# Mutating a nanobody against an HPt domain-containing protein

The target was an HPt domain-containing protein from Bacteroidota.

Target sequence: MSDQGPDLSQLERLCRGDRNKMAAFIDQYLSDSPALFRMLEAACDSGDARALANAAHDLRPHVHFMGAKVLLDLLVTIDRDARQDPPVVRADLVKALLPMVSPLDKALRAVIHFDPGP

Starting nanobody, numbered sequentially: QVQLQESGGGLVQAGGSLRLSCAASGSTSSIIGMGWYRQAPGKEREFVAGIGWLDRTTYADSVKGRFTISRDNAKNTVYLQMNSLKPEDTAVYYCAVRLGRPGLGGGFGYDTADYWGQGTQVTVSS

Folding the sequences together gives this model.
């Protein structure tokens, strides 16, 4: 698995280089994303393709601005395939995606906080 | 790969002030955070103050309002201004830097490494 950390160049452009705004967006991501990923997992488990597409779609801008390209590409594919006729629930991709969330969170915290290490 | 030069410690009376400095040299392009820890005799090392790559500052509750961390980007130097010092602030103060790979153009790996200065003694007499 590629262990690519976040590329914050898109967030920097969005914030016009304002570091306080960038940190606030990262805070918001860390606060909001657990619930969004839980919704993605639940939709996958229930086989509800419409809910899965909506959950993946909602996550895309968050992940885009945190610069997690591999995670974004998986969400895009999950979203696209769940909207096909007939819809395809890519449980394989959801299973591949979920273990990537915690390492991304750790990398983002390391960017904005200098606090006690392990 | 990173060398840390601390200065500014010493003996001061309660209520006084000291300013600690820590200059980083060497492979400084990988620095994502800088800060200060302290360790009093017989106690565990504790976090004092830190400043992250995006200039967010963090303080231990025990020093909030009395200590200020700041950074000079041009010199890769972090400062700790310590005001209203108390005998409880007596400790060896360690500069720390965290190395990582910022994600601009190259990805941000999940590996970080912390490097420590040798420490500087701060003694606050009553």
């Amino acid at each position: 698995m590629s262990d690519q950390g976040p590329d914050l160049s898109q967030l920097e452009r969005l914030c016009r280089g304002d570091r306080n705004k960038m940190a606030a967006f990262i805070d918001q991501y860390l606060s909001d994303s657990p619930a969004l990923f839980r919704m993605l997992e639940a939709a996958c488990d229930s086989g509800d393709a419409r809910a899965l597409a909506n959950a993946a779609h909602d996550l895309r801008p968050h992940v885009h601005f945190m610069g997690a390209k591999v995670l974004l590409d998986l969400l895009v594919t999950i979203d696209r395939d769940a909207r096909q006729d007939p819809p395809v629930v890519r449980a394989d991709l959801v299973k591949a995606l979920l273990p990537m969330v915690s390492p991304l969170d750790k990398a983002l915290r390391a960017v904005i906080h200098f606090d006690p290490g392990p | 790969q990173v060398q840390l030069q601390e200065s500014g410690g010493g003996l001061v009376q309660a209520g006084g002030s000291l300013r600690l400095s820590c200059a980083a040299s060497g492979s400084t392009s990988s620095i994502i955070g800088m800060g200060w820890y302290r360790q009093a005799p017989g106690k565990e090392r504790e976090f004092v103050a830190g400043i992250g790559w995006l200039d967010r500052t963090t303080y231990a509750d025990s020093v909030k309002g009395r200590f200020t961390i700041s950074r000079d980007n041009a010199k890769n130097t972090v400062y700790l201004q310590m005001n209203s010092l108390k005998p409880e602030d007596t400790a060896v103060y360690y500069c720390a830097v965290r190395l990582g790979r910022p994600g601009l153009g190259g990805g941000f790996g999940y590996d970080t490494a912390d490097y420590w200065g040798q420490g500087t003694q701060v003694t606050v007499s009553s």

None of these nanobodies was made or assayed, so every structure and binding effect is a prediction.

## Round 1: L104->N and F108->Y

In the nanobody's CDR3, L104 grazed the target's D7, while F108 packed on the target's V111 and shared a backbone hydrogen bond with its G5.

Predicted binding was about the same, and the starting design stayed. Neither new residue kept a steady contact, suggesting that the old contacts were dispensable.

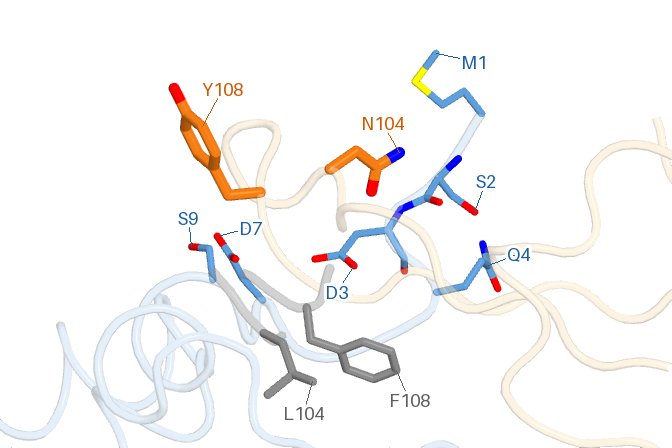
F108->Y and L104->N near target D3, Q4 and D7, overlaid on the new pose, with old side chains gray, new ones orange and target residues blue. In every panel, a dashed line is a polar contact in that particular model; the text goes by what most predictions agree on, which may be fewer bonds.

## Round 2: G105->S and Y110->P

CDR3's G105 brushed the target's D7. Y110 lay against target residues D3, Q4, G5, P103, L104 and A107, and hydrogen-bonded to the Q4 backbone.

The variant was a poorer predicted binder, with no reliable pose, and was dropped. Proline may have cost the loop a broad aromatic surface, though serine could also have contributed.

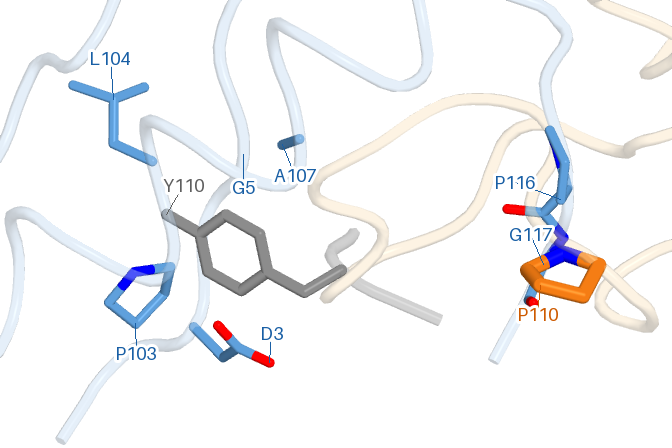
Y110->P, overlaid on the earlier pose, near target G5, P103 and A107.

## Round 3: G50->A and F108->I

G50 in CDR2 lightly touched the target's F114, and F108 still met the target's G5 and V111.

This pair gave a poorer predicted binder that could not be placed with confidence, so it was discarded. Alanine might have crowded the target's F114, or branched isoleucine might have strained CDR3.

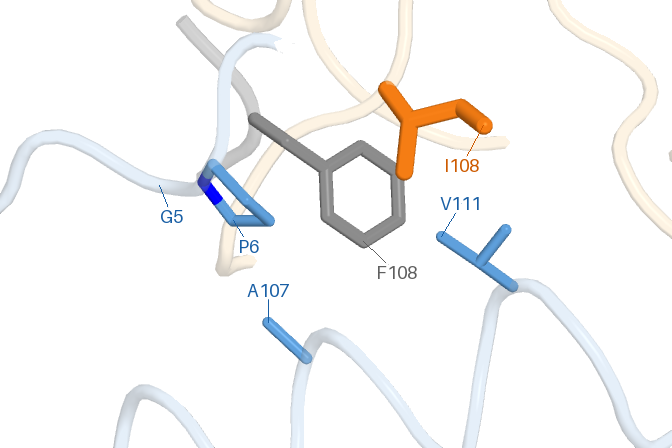
F108->I, overlaid on the earlier pose, near target G5 and V111.

## Round 4: G52->A and L104->G

CDR2's G52 only skimmed the target's V111, I112 and F114. CDR3's L104 had its faint contact with the target's D7.

The result was a far better predicted binder, and both mutations were kept. A52 packed on the target's I112 and H113, while G104 had no steady partner. A few contacts vanished, including F108's bond to the target's G5. Alanine's methyl group plausibly filled a small gap, although glycine may also have helped by loosening CDR3.

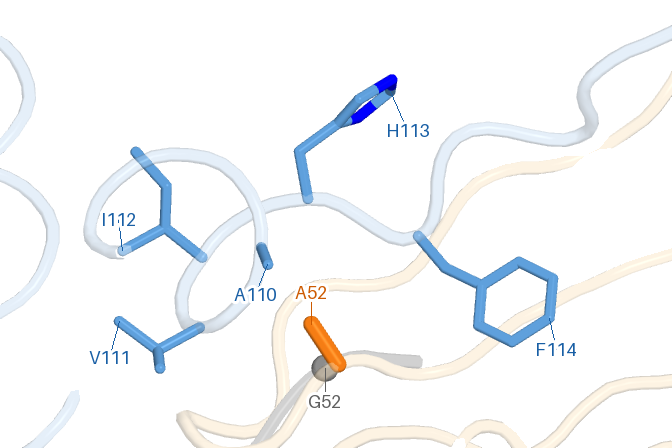
G52->A beside target V111, I112, H113 and F114.

## Round 5: A52->K and F108->R

A52 sat against the target's I112 and H113, and F108 now rested on the target's M100.

The two positive charges produced a far poorer predicted binder with no dependable pose, and were rejected. Lysine was probably too long for alanine's niche, and either mutation put a charge where nonpolar packing had been.

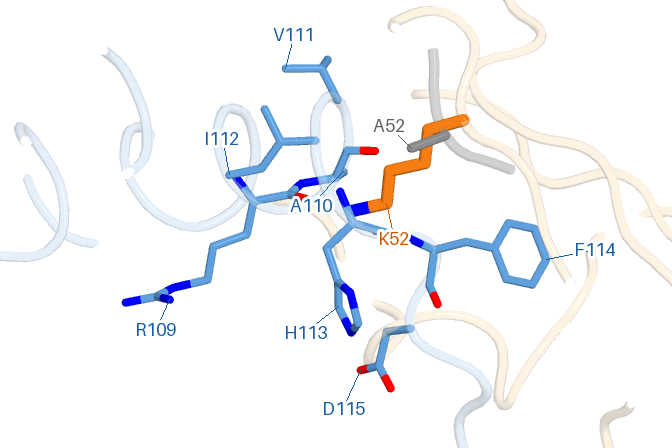
A52->K, overlaid on the earlier pose, near target I112 and H113.

## Round 6: S30->Y, M34->W, R101->Y and Y110->F

S30 in CDR1 and R101 in CDR3 had no steady contacts. CDR1's M34 grazed the target's F114, and Y110 by now only brushed the target's A107.

Together these made a better predicted binder, which became the best design so far. F110 packed on the target's P103, K106, A107 and A110, with a backbone hydrogen bond to K106. Y30 reached the target's Q4, while W34 and Y101 added no contacts. The nanobody's K75 also no longer lay near the like-charged target R19. Phenylalanine may have suited its largely nonpolar helical patch, but the credit could not be divided.

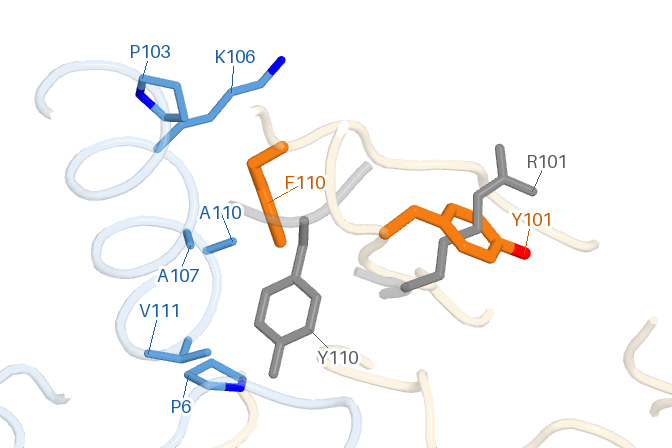
Y110->F and R101->Y, with target P103, K106, A107 and A110.

## Round 7: P102->G and G109->L

Within CDR3, P102 had no steady partner and G109 just reached the target's P103.

A far poorer predicted binder emerged, and neither mutation was retained. G102 formed a backbone hydrogen bond with the target's D3, but L109 gained no packing. R56 lost its packing on the target's I112, and F108 came off the target's M100. Leucine may have distorted a turn that needed glycine.

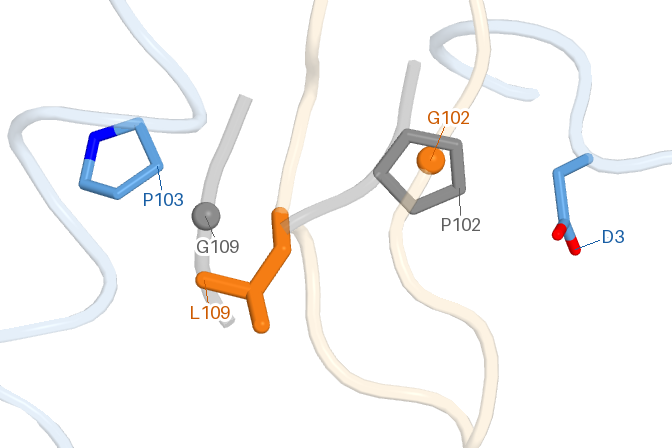
P102->G and G109->L near target D3 and P103.

## Round 8: W53->H, L54->Y, F108->L and F110->L

CDR2's W53 and L54 both shared backbone hydrogen bonds with the target's V111. W53 also packed on that valine, and L54 on the target's R19, M22 and A23. F108 contacted the target's M100 and L104, and F110 covered its helical patch.

The variant was set aside as a far poorer predicted binder, lacking a trustworthy pose. Reshaping four packing residues at once probably removed too much hydrophobic fit.

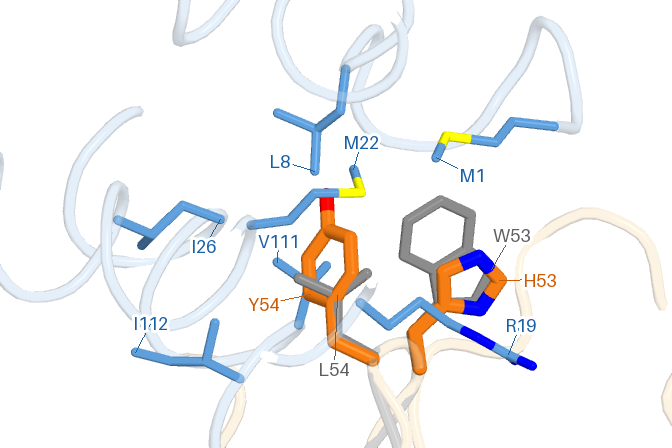
L54->Y and W53->H, overlaid on the earlier pose, near target R19, M22 and V111.

## Round 9: G35->W and F110->W

CDR1's G35 lightly touched the target's F114, while F110 lay along the target's helix from P103 to A110.

Two tryptophans yielded a far poorer predicted binder, and both were dropped. The pose was different: W35 packed on the target's F114 and bonded to its P116 backbone, while W110 moved to the target's tail, D115 through P118. The added bulk seemingly did not fit the earlier arrangement, and the new contacts failed to compensate.

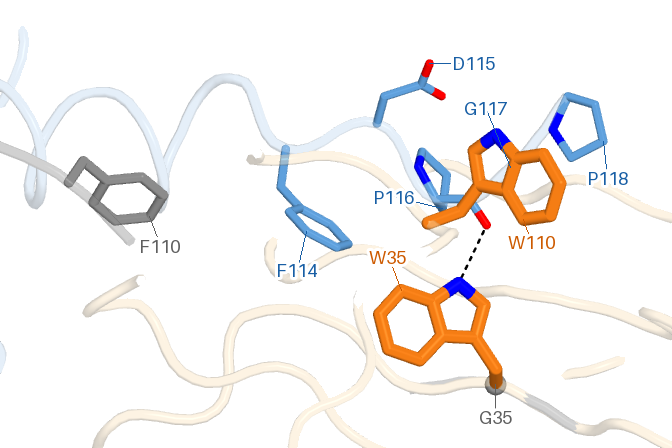
F110->W and G35->W, overlaid on the new pose, with target F114 through P118.

## Round 10: Y30->L, G35->T, D55->S and R56->Q

Y30 packed on the target's Q4, and G35 skimmed its F114. In CDR2, D55 formed a salt bridge with the target's R19, while R56 formed one with D27 and leaned on A23 and I112.

This was a far poorer predicted binder, with no convincing pose, and it went no further. Removing both salt bridges was a likely cause, though the CDR1 mutations may have mattered too.

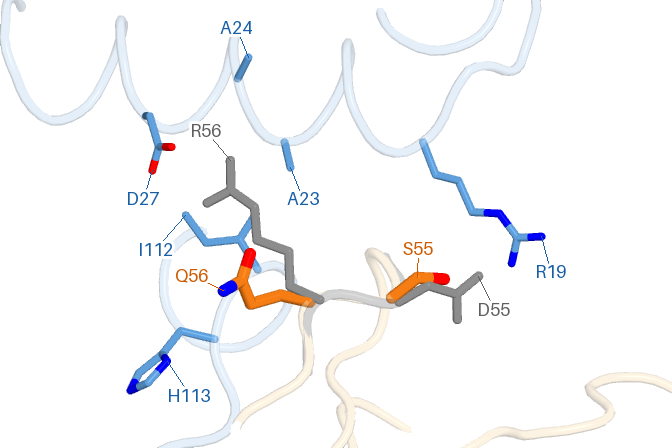
R56->Q and D55->S, overlaid on the earlier pose, near target R19 and D27.

## Round 11: W34->M and L54->F

W34 made only glancing contact with the target's F114. L54 nestled against the target's R19, M22 and A23 and bonded to its V111 backbone.

The pair made a far poorer predicted binder without a reliable pose, so the round 6 design stayed. Methionine had been tolerated at 34 earlier, which pointed tentatively to an aromatic ring fitting badly at 54, as tyrosine may have in round 8.

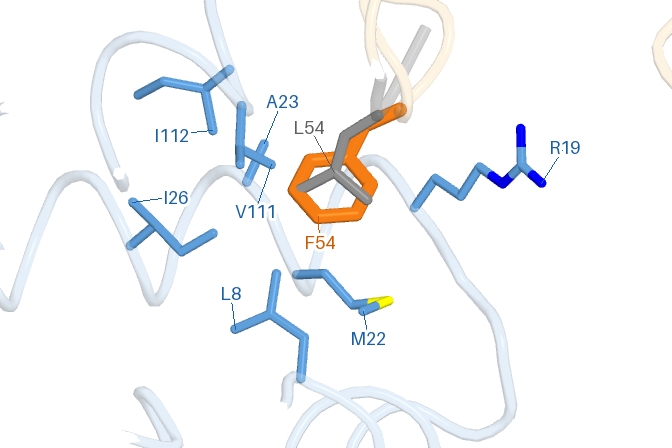
L54->F among target R19, M22, A23 and V111.

## Round 12: P102->G and F108->G

P102 still lacked a steady partner, and F108 packed on the target's M100 and L104.

With two more glycines, the nanobody was a better predicted binder, and both were carried forward. The pose shifted, G102 made a backbone hydrogen bond with the target's D3, and G108 merely grazed the target's P103. A more flexible CDR3 may have settled more easily against the target's N-terminus. The same bond had appeared in round 7, so the accompanying mutation seemed to decide the outcome.

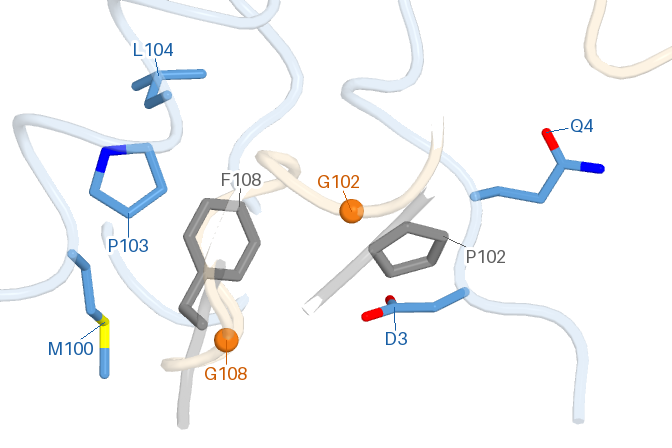
F108->G and P102->G with target D3, M100, P103 and L104.

## Round 13: D111->R and A113->E

Neither of these CDR3 residues had a steady contact with the target.

The mutations gave a better predicted binder and a new best design so far. R111 formed a salt bridge with the target's D3, while E113 remained unpartnered. Y101 now packed on that same D3, and G104 gained a backbone hydrogen bond with the target's Q4. Reversing the charge near an aspartate plausibly secured the target's N-terminal loop, though E113 could have helped indirectly.

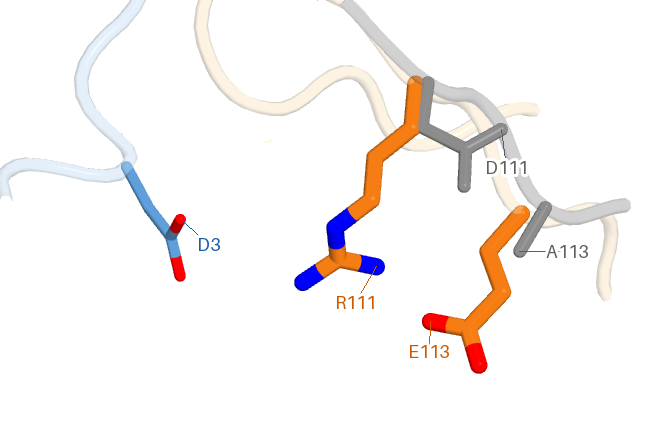
D111->R and A113->E with target D3.

## Round 14: G102->V and F110->V

G102 held its backbone bond to the target's D3, and F110 spanned the target's P103, K106, A107 and A110.

The valines were rejected, having made a far poorer predicted binder. V102 packed on the target's Q4 and G5 but lost the bond, and V110 reached only the target's A107. Y101 and G104 lost their recent contacts, and framework Y37 left the target's F114. Valine was probably too restrictive at 102, too small at 110, or both.

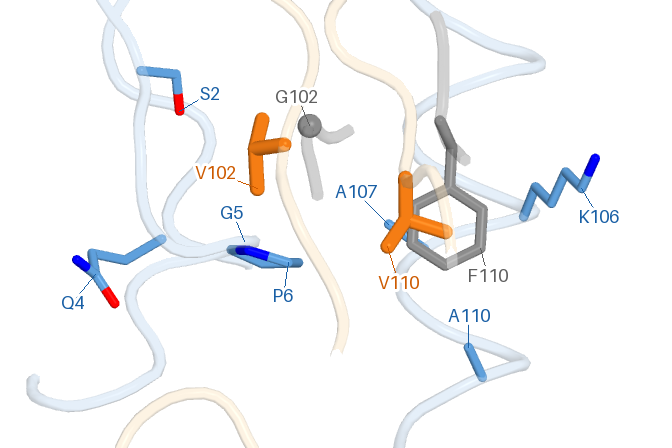
G102->V and F110->V near target Q4, G5 and A107.

## Round 15: A52->H and W53->L

A52 packed on the target's I112 and H113. W53 rested on the target's V111 and made backbone hydrogen bonds to V111 and R19.

The outcome was a far poorer predicted binder with no credible pose, and it was discarded. Histidine may have overfilled alanine's space, while leucine offered less surface than tryptophan.

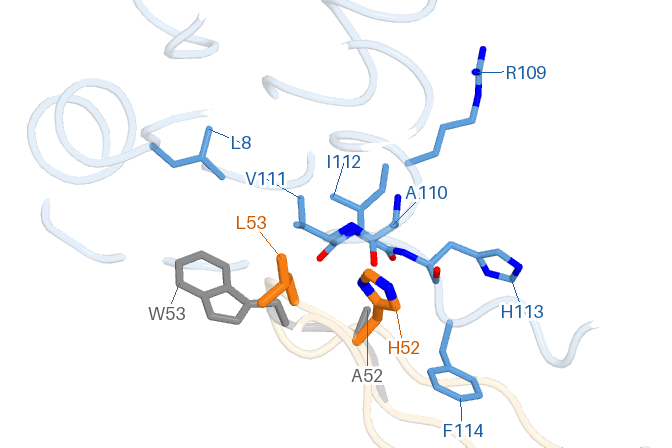
A52->H and W53->L, overlaid on the earlier pose, near target V111, I112 and H113.

## The final design

The round 13 design was the best overall, a far better predicted binder than the start, with a confidently modelled interface. It carried S30->Y, M34->W, G52->A, R101->Y, P102->G, L104->G, F108->G, Y110->F, D111->R and A113->E.

Final sequence: QVQLQESGGGLVQAGGSLRLSCAASGSTSYIIGWGWYRQAPGKEREFVAGIAWLDRTTYADSVKGRFTISRDNAKNTVYLQMNSLKPEDTAVYYCAVRLGYGGGGGGGGFRTEDYWGQGTQVTVSS

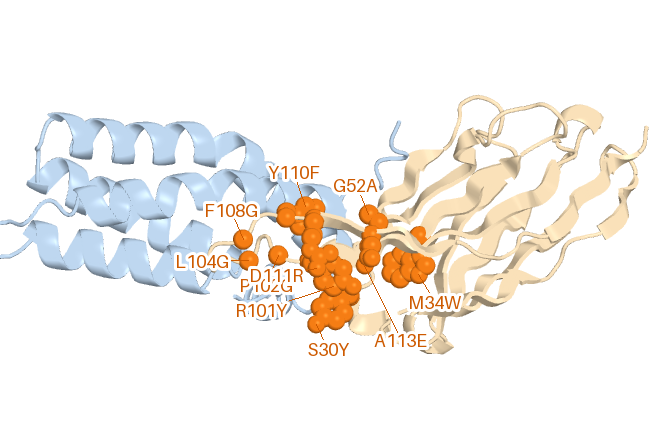
The final complex, with the target pale blue, the nanobody pale orange and mutated side chains as orange spheres.

## What this target wants

Mutations always came in groups, so preferences at single positions remain inferences.

The predictions favored a closely fitted CDR2: small alanine at 52 against the target's I112 and H113, tryptophan at 53 on its V111, and leucine at 54 against its R19, M22 and A23. Beside these, D55 and R56 complemented the charges of the target's R19 and D27. Nanobody residues Y37, F47 and R98, never mutated, packed around the target's F114.

In CDR3, the predictions favored phenylalanine at 110 on the target's helix around A107, arginine at 111 facing its D3, and glycines at 102, 104 and 108, the first two bonding to the target's N-terminal backbone.

They disfavored variants that enlarged G35, A52 or G109, put a ring at 54, replaced W53 or F110, or neutralized the CDR2 charges.